Researcher: The target is 3-hydroxymyristoyl/3-hydroxydecanoyl-(acyl carrier protein) dehydratase from Gammaproteobacteria.

Target sequence: MPEPFIVEADAPCVQGHFPGMPVVPGAWVLGKVHAALLARYPDCRVEALKKVKFLAPLLPDQTARISIDDRRWPRVHVSVEHPIEAADTVQILDASFVMSAA

Starting nanobody, numbered sequentially along the chain: QVQLQESGGGLVQPGGSLRLSCAASGFTGIGLYSSWVRQAPGEGREWVSRILPFFGSIYYADSVKGRFTIARDNVKNTLYLLMDSLKSDDTAVYYCARAVVPGYGSEMIEYWGQGTQVTVSS

Structure prediction before any mutation:
């Protein structure tokens, strides 16, 4: 499983564009997903996105966890969730990717 | 409101060059990828090139690799396909496509232009 990540409230991606609305941009979350896929499959690259849905914003200082399901390789399903109390989660992103050789 | 408009097609001799443009307007949300797809008469669609800007990935079909270059201008919101060393096999209608996620709770939507004809004939 990829490592959890947090974006600090003072990070450039949060501070520079949205000073009164401190959210992590969805494109930045996709960037973290991309990095996690390359780390897990270092001889591959992302060929296509088949489905992408942003379900909720990720706030600064919230922990986000990336789950990768590769049982239908080369199609890979990824979810990003923010855990809350009582083992519940808030879904941030669901996406399906097609992987190919680099 | 959402529009993709291709241009730059035409008749060209083998070995010639063309630059296709795809102007985009009316898009909101998060842009995921842009692509060029072609379809020759009586054949299925063939992916020509794709750019995934946030991933830094660019793809070319083997049939065009080394001859075609995809590029984009974010200021003009325009996608290009630079085609060199054209062959008769490149004759097709060329479509641009763009995928976006409009907002939270929405799935990605892939939009397509109407296409521009490229004809390579001696």
């Amino acid at each position: 499983m990829p490592e959890p990540f947090i974006v600090e409230a003072d990070a450039p991606c949060v501070q520079g564009h949205f000073p009164g609305m401190p959210v992590v941009p969805g494109a930045w979350v996709l960037g973290k997903v991309h990095a996690a896929l390359l780390a897990r499959y270092p001889d591959c690259r992302v060929e296509a996105l088949k489905k992408v849905k942003f379900l909720a914003p990720l706030l600064p200082d919230q922990t986000a966890r990336i789950s990768i399901d590769d049982r239908r390789w080369p199609r890979v399903h990824v979810s990003v969730e923010h855990p809350i109390e009582a083992a519940d989660t808030v879904q941030i992103l669901d996406a399906s990717f097609v992987m190919s050789a680099a | 409101q959402v529009q993709l408009q291709e241009s730059g097609g035409g008749l060209v001799q083998p070995g010639g060059s063309l630059r296709l443009s795809c102007a985009a307007s009316g898009f909101t949300g998060i842009g995921l990828y842009s692509s060029w797809v072609r379809q020759a008469p009586g054949e299925g669609r063939e992916w020509v090139s794709r750019i995934l800007p946030f991933f830094g990935s660019i793809y070319y079909a083997d049939s065009v690799k080394g001859r075609f270059t995809i590029a984009r201008d974010n200021v003009k919101n325009t996608l290009y396909l630079l085609m060199d060393s054209l062959k008769s096999d490149d004759t097709a209608v060329y479509y641009c496509a763009r995928a976006v996620v409009p907002g939270y709770g929405s799935e990605m939507i892939e939009y397509w232009g109407q296409g521009t004809q490229v004809t390579v004939s001696s």

Modeller: All structures and outcomes here are computed predictions, untested by experiment.

Researcher: Does V101I/S106G/M108Q in the binder favour or disfavour binding?

Modeller: It disfavours predicted binding, so the starting design remains the current lead. In CDR3, Val101 rests against target Val52 and Phe54, while Met108 lies along the target strand from Leu49 to Val52. The candidate has no reliable pose, leaving the cause unresolved.

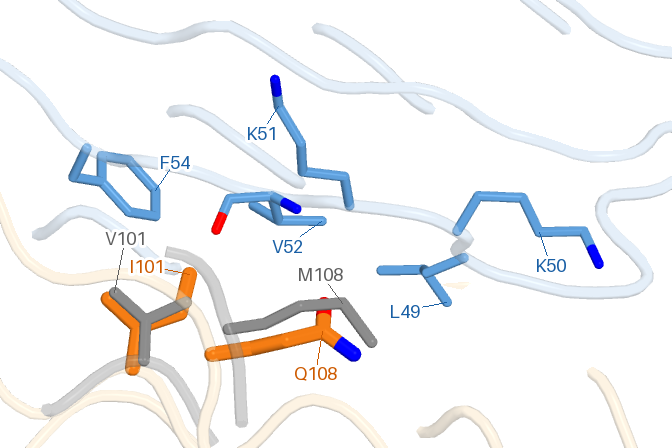
M108Q and V101I beside target Leu49 to Val52 and Phe54, with old side chains gray, new ones orange and target residues blue. Here and below, any dashes link polar atoms that lie close in one sampled model; the text counts only contacts that most of the models share.

Researcher: Give me a call on S57T/G103Y/G105L: keep, cut, or indifferent?

Modeller: Cut; predicted binding worsens greatly. Binder Ser57 and Gly103 only graze the target, while Gly105 makes a backbone hydrogen bond with target Phe54. Replacing both glycines might distort CDR3, but there is no dependable pose to confirm that.

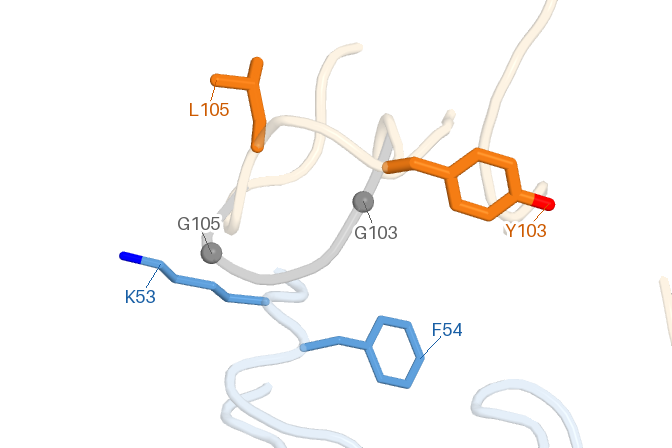
G103Y and G105L overlaid on the earlier pose, near target Lys53 and Phe54.

Researcher: Is F54I/Y104I/M108Q an upgrade or a downgrade?

Modeller: A predicted upgrade, and it becomes the current lead. Binder Ile54 keeps the phenylalanine's contact with target Ala27 and adds Leu30, suggesting a good aliphatic fit against that helix. Ile104 retains target Ala56 and Pro57 but leaves Phe54. Gln108 trades some packing for hydrogen bonds to the backbone of target Leu49 and Val52. Binder Ser106 also gains a backbone bond with target Phe54. No substitution can take sole credit.

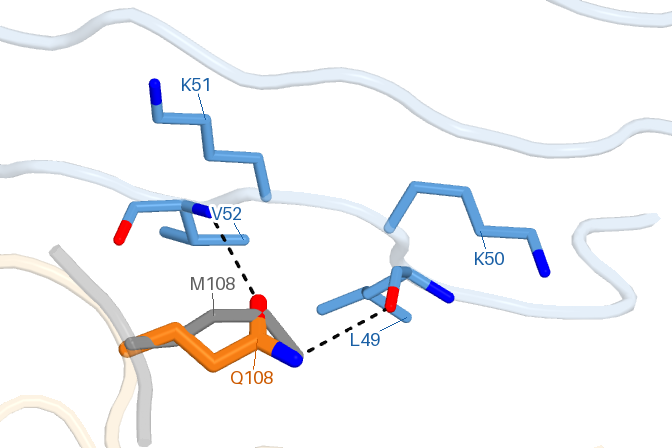
M108Q beside target Leu49, Lys50, Lys51 and Val52.

Researcher: Does Q108Y favour or disfavour binding?

Modeller: It strongly disfavours binding in the model. The binder's glutamine hydrogen-bonds to the target strand's backbone, and with tyrosine no convincing complex emerges. A rigid ring probably cannot fit where a slender, flexible side chain does.

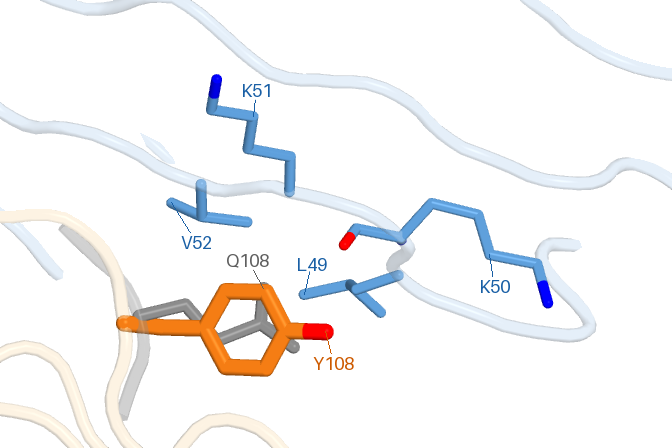
Q108Y overlaid on the earlier pose, along target Leu49 to Val52.

Researcher: Keep, cut, or indifferent on Y59W/I104P/S106N?

Modeller: Cut; computed binding worsens. Binder Tyr59 lies against target Arg45 to Glu47, hydrogen-bonding to Arg45, Ser100 and the Val46 backbone. Tryptophan retains only the Glu47 packing. Pro104 largely withdraws from the target loop, while Asn106 preserves its backbone bond, so the first two substitutions look likelier causes.

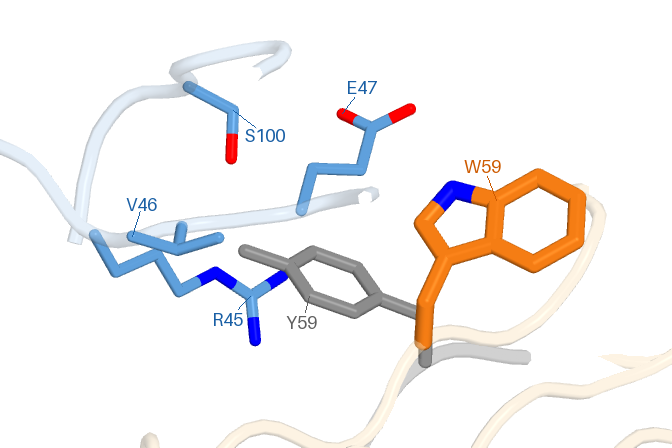
Y59W beside target Arg45, Val46, Glu47 and Ser100.

Researcher: Is S57Y an upgrade or a downgrade?

Modeller: An upgrade in predicted binding, making this the current lead. The binder's serine hydrogen-bonds to the backbone of target Val46. Tyrosine instead covers His34, Arg45 and Val46 and hydrogen-bonds to His34, while binder Phe55 gains target Leu30. Bridging helix and strand apparently outweighs losses elsewhere, including binder Ser106's backbone bond and Tyr59's bond to target Ser100.

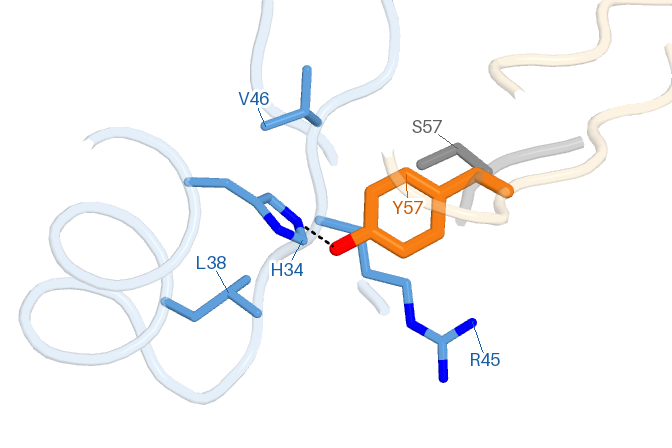
S57Y among target His34, Leu38, Arg45 and Val46.

Researcher: Comment on whether L52H/F55K/Y57H favours or disfavours binding.

Modeller: It heavily disfavours predicted binding. Binder Leu52 touches target Leu49, Phe55 nestles among target Leu30, His34, Val46, Leu49 and Phe97, and Tyr57 adjoins it. The candidate cannot be placed confidently, plausibly because charged and polar groups are costly to bury on this mostly hydrophobic patch.

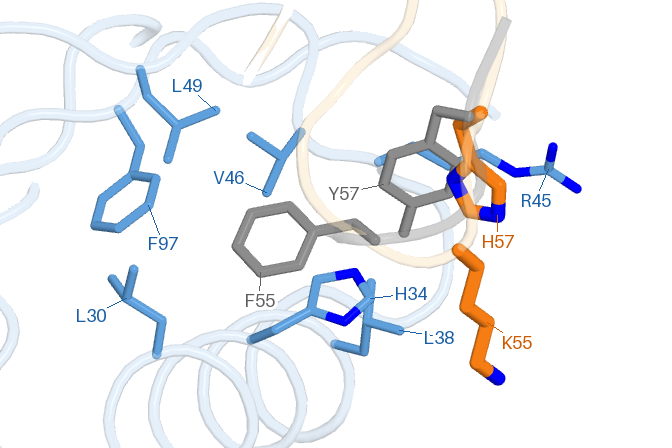
F55K and Y57H overlaid on the earlier pose, near target Leu30, His34, Val46, Leu49 and Phe97.

Researcher: What is your call on I104W/S106Y/E107W?

Modeller: Cut; expected binding falls sharply. Binder Ile104 meets target Phe54, Ala56 and Pro57, Ser106 skims the strand, and Glu107 lies against target Lys51 and Lys53. No trustworthy pose results. Three large aromatics may crowd CDR3, besides removing a negative charge near the lysines.

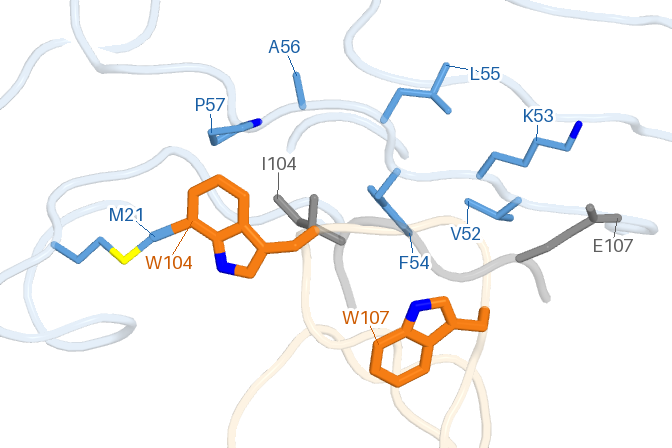
I104W and E107W near target Met21 and Val52 to Pro57.

Researcher: Is F55Q/S106W an upgrade or a downgrade?

Modeller: A large predicted downgrade, with no reliable placement. Glutamine removes the binder ring that fills the patch around target Leu49 and Phe97. That is a plausible cause, although tryptophan replacing the lightly engaged binder Ser106 could contribute.

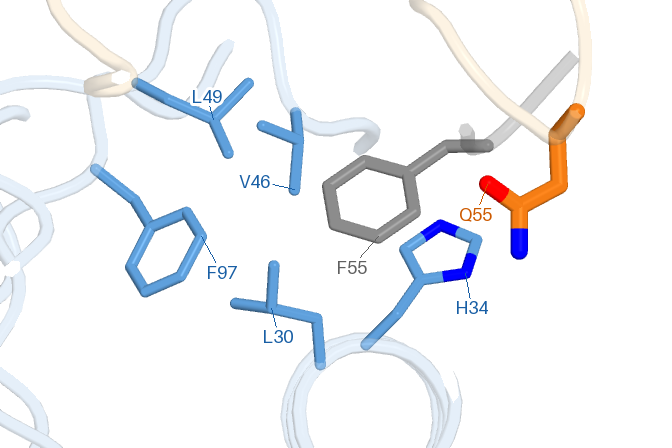
F55Q overlaid on the earlier pose, among target Leu30, His34, Val46, Leu49 and Phe97.

Researcher: Does I54W favour or disfavour binding?

Modeller: It strongly disfavours modelled binding. Binder Ile54 fits against target Ala27 and Leu30, whereas tryptophan leaves the docking uncertain. Phenylalanine is accommodated in the starting design, so the larger indole may exceed the room beside this helix.

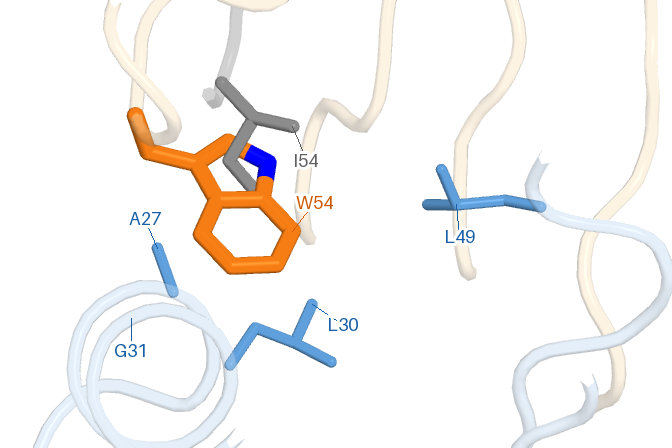
I54W beside target Ala27, Leu30, Gly31 and Leu49.

Researcher: Keep, cut, or indifferent on I30L/Y57K/E107M?

Modeller: Cut; predicted binding is far weaker. In the current lead, Ile30 touches target Gly26 and Phe54, Tyr57 bonds to target His34, and Glu107 meets the target lysines. The new contacts are uncertain, but replacing a ring with a positive charge beside target Arg45 may hurt.

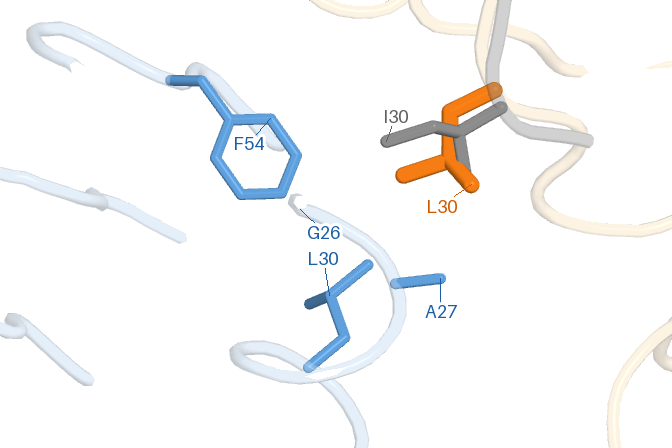
I30L overlaid on the earlier pose, near target Gly26, Ala27, Leu30 and Phe54.

Researcher: Is R50E an upgrade or a downgrade?

Modeller: A steep downgrade in computed binding. Binder Arg50 hydrogen-bonds to the backbone of target Glu47, while glutamate finds no lasting contact. Binder Leu52 also loses target Leu49, and Tyr59 loses its packing on target Glu47 and bond to Val46. Glutamate cannot donate arginine's hydrogen bond and may be repelled by Glu47, loosening its neighbours.

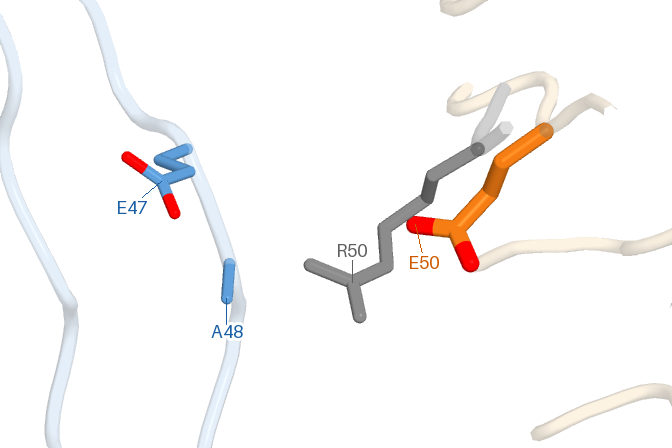
R50E beside target Glu47 and Ala48.

Researcher: Does Y57S/I104Y/S106G favour or disfavour binding?

Modeller: It greatly disfavours predicted binding. Binder Ser57 gives up target His34 and Arg45 and merely brushes Val46, while Phe55 loses target Leu30. Tyr104 meets the same target residues as isoleucine, and position 106 stays marginal. Losing Tyr57 is the likeliest cause, consistent with its earlier solo gain.

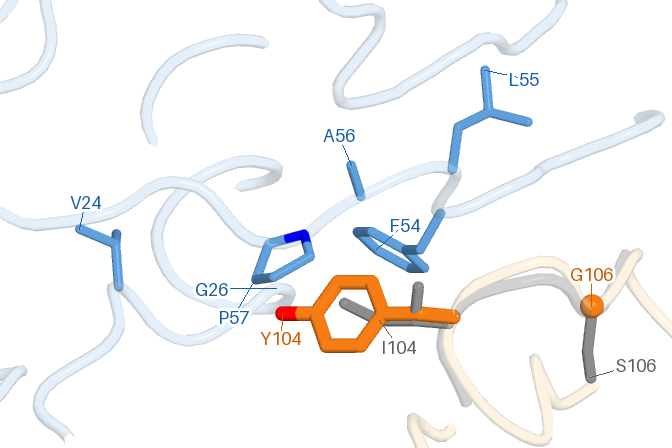
I104Y and S106G near target Val24, Gly26 and Phe54 to Pro57.

Researcher: Give me a call on G105I/Q108M.

Modeller: Keep; predicted binding improves, and this becomes the current lead. Ile105 adds hydrophobic contact with target Leu55, Ala56 and Pro57, and the glycine's backbone bond with target Phe54 passes to binder Ser106. Ile104 shifts to target Phe18. Met108 drops glutamine's side-chain hydrogen bonds but keeps the backbone pairing with target Val52. The added loop coverage may drive the gain, though neither substitution is isolated. It also suggests that losing Gly105 does not by itself explain S57T/G103Y/G105L.

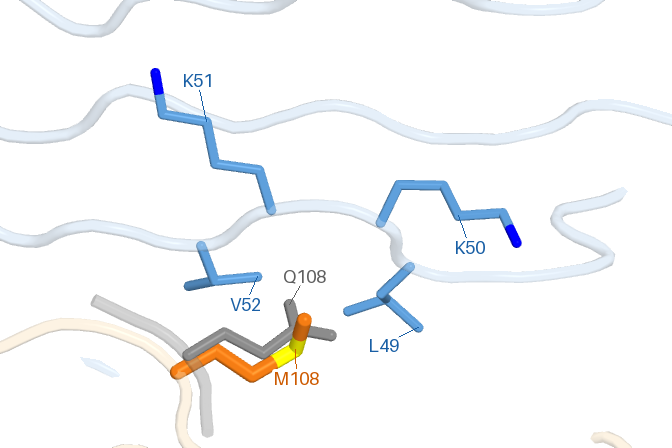
Q108M along target Leu49, Lys50, Lys51 and Val52.

Researcher: Is I30F/Y59N/E107M an upgrade or a downgrade?

Modeller: A predicted downgrade. Binder Phe30 additionally reaches target Leu30, and Met107 still touches target Lys53. Asn59 hydrogen-bonds along target Arg45 to Glu47 but lacks tyrosine's packing. Binder Ile54 and Val101 also lose target Ala27 and Val52, respectively. The lost packing may outweigh the additions.

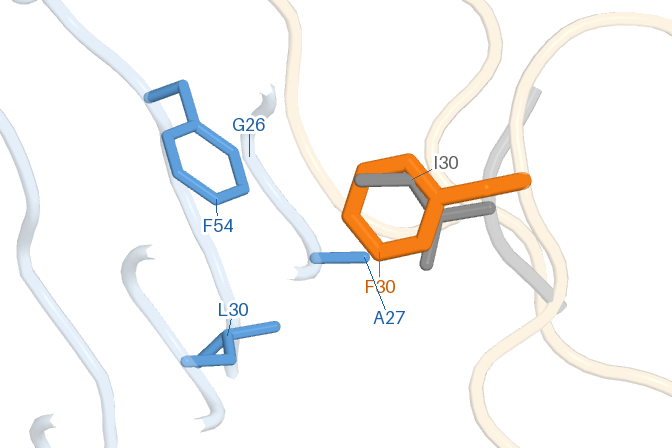
I30F beside target Gly26, Ala27, Leu30 and Phe54.

Researcher: Does L32W favour or disfavour binding?

Modeller: It is expected to disfavour binding severely. Leu32 in CDR1 sits against target Leu49 and Val52, and tryptophan yields no credible pose. Both side chains are hydrophobic, so excess bulk is the probable problem.

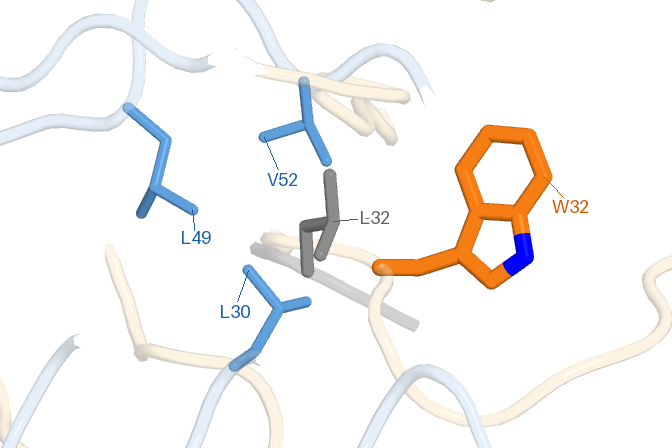
L32W overlaid on the earlier pose, near target Leu30, Leu49 and Val52.

Researcher: Keep, cut, or indifferent on L32V/Y59H/S106M?

Modeller: Cut; modelled binding worsens. The shorter Val32 keeps target Leu49 but misses Val52. His59 loses the hydrogen bond to target Arg45 and the packing on Val46, and binder Ile54 slips off target Ala27. Met106 preserves the backbone bond. Several small losses probably add up.

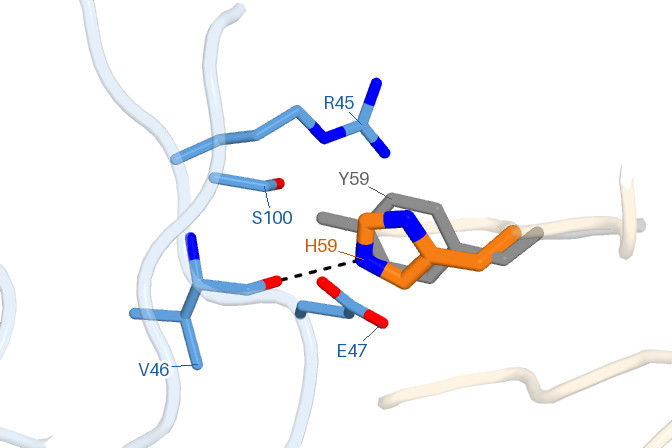
Y59H beside target Arg45, Val46, Glu47 and Ser100.

Researcher: Which design is best overall?

Modeller: The current lead, carrying F54I/S57Y/Y104I/G105I, with Met108 restored. Its interface is confidently modelled, and its predicted binding is far better than the starting design's.

Its sequence: QVQLQESGGGLVQPGGSLRLSCAASGFTGIGLYSSWVRQAPGEGREWVSRILPIFGYIYYADSVKGRFTIARDNVKNTLYLLMDSLKSDDTAVYYCARAVVPGIISEMIEYWGQGTQVTVSS

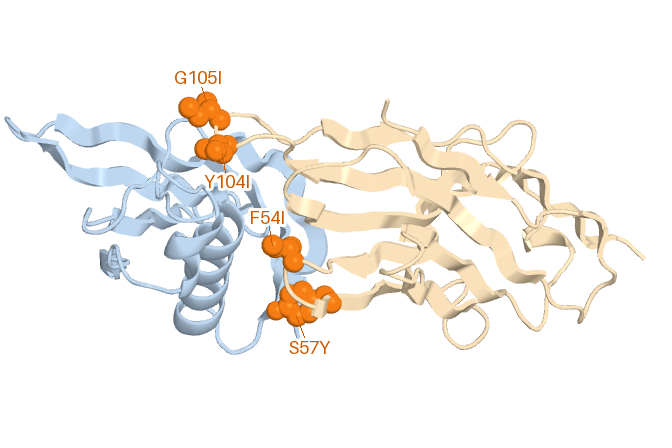
The whole final complex, with the target pale blue, the binder pale orange and side chains that differ from the start as orange spheres.

Researcher: What does this target want from a binder?

Modeller: The predictions favour hydrophobic coverage around target Leu49 and the adjacent helix, supplied by binder Ile30, Leu32, Tyr33, Leu52, Ile54 and Phe55. Alongside, they favour tyrosines at binder 57 and 59, which combine packing with hydrogen bonds across target His34 and Arg45 to Glu47, and Arg50 as a donor to the target backbone.

In CDR3, they favour Val101 against target Val52 and Phe54, isoleucines at 104 and 105 against the target loops, and backbone pairing through 106 and 108, with flexible methionine or glutamine at 108.

Single substitutions argue against tryptophan at binder 32 or 54, tyrosine at 108 and glutamate at 50. Combined substitutions suggest, less directly, avoiding polar replacements for Phe55, losing either tyrosine at 57 or 59, and crowding CDR3 with aromatics.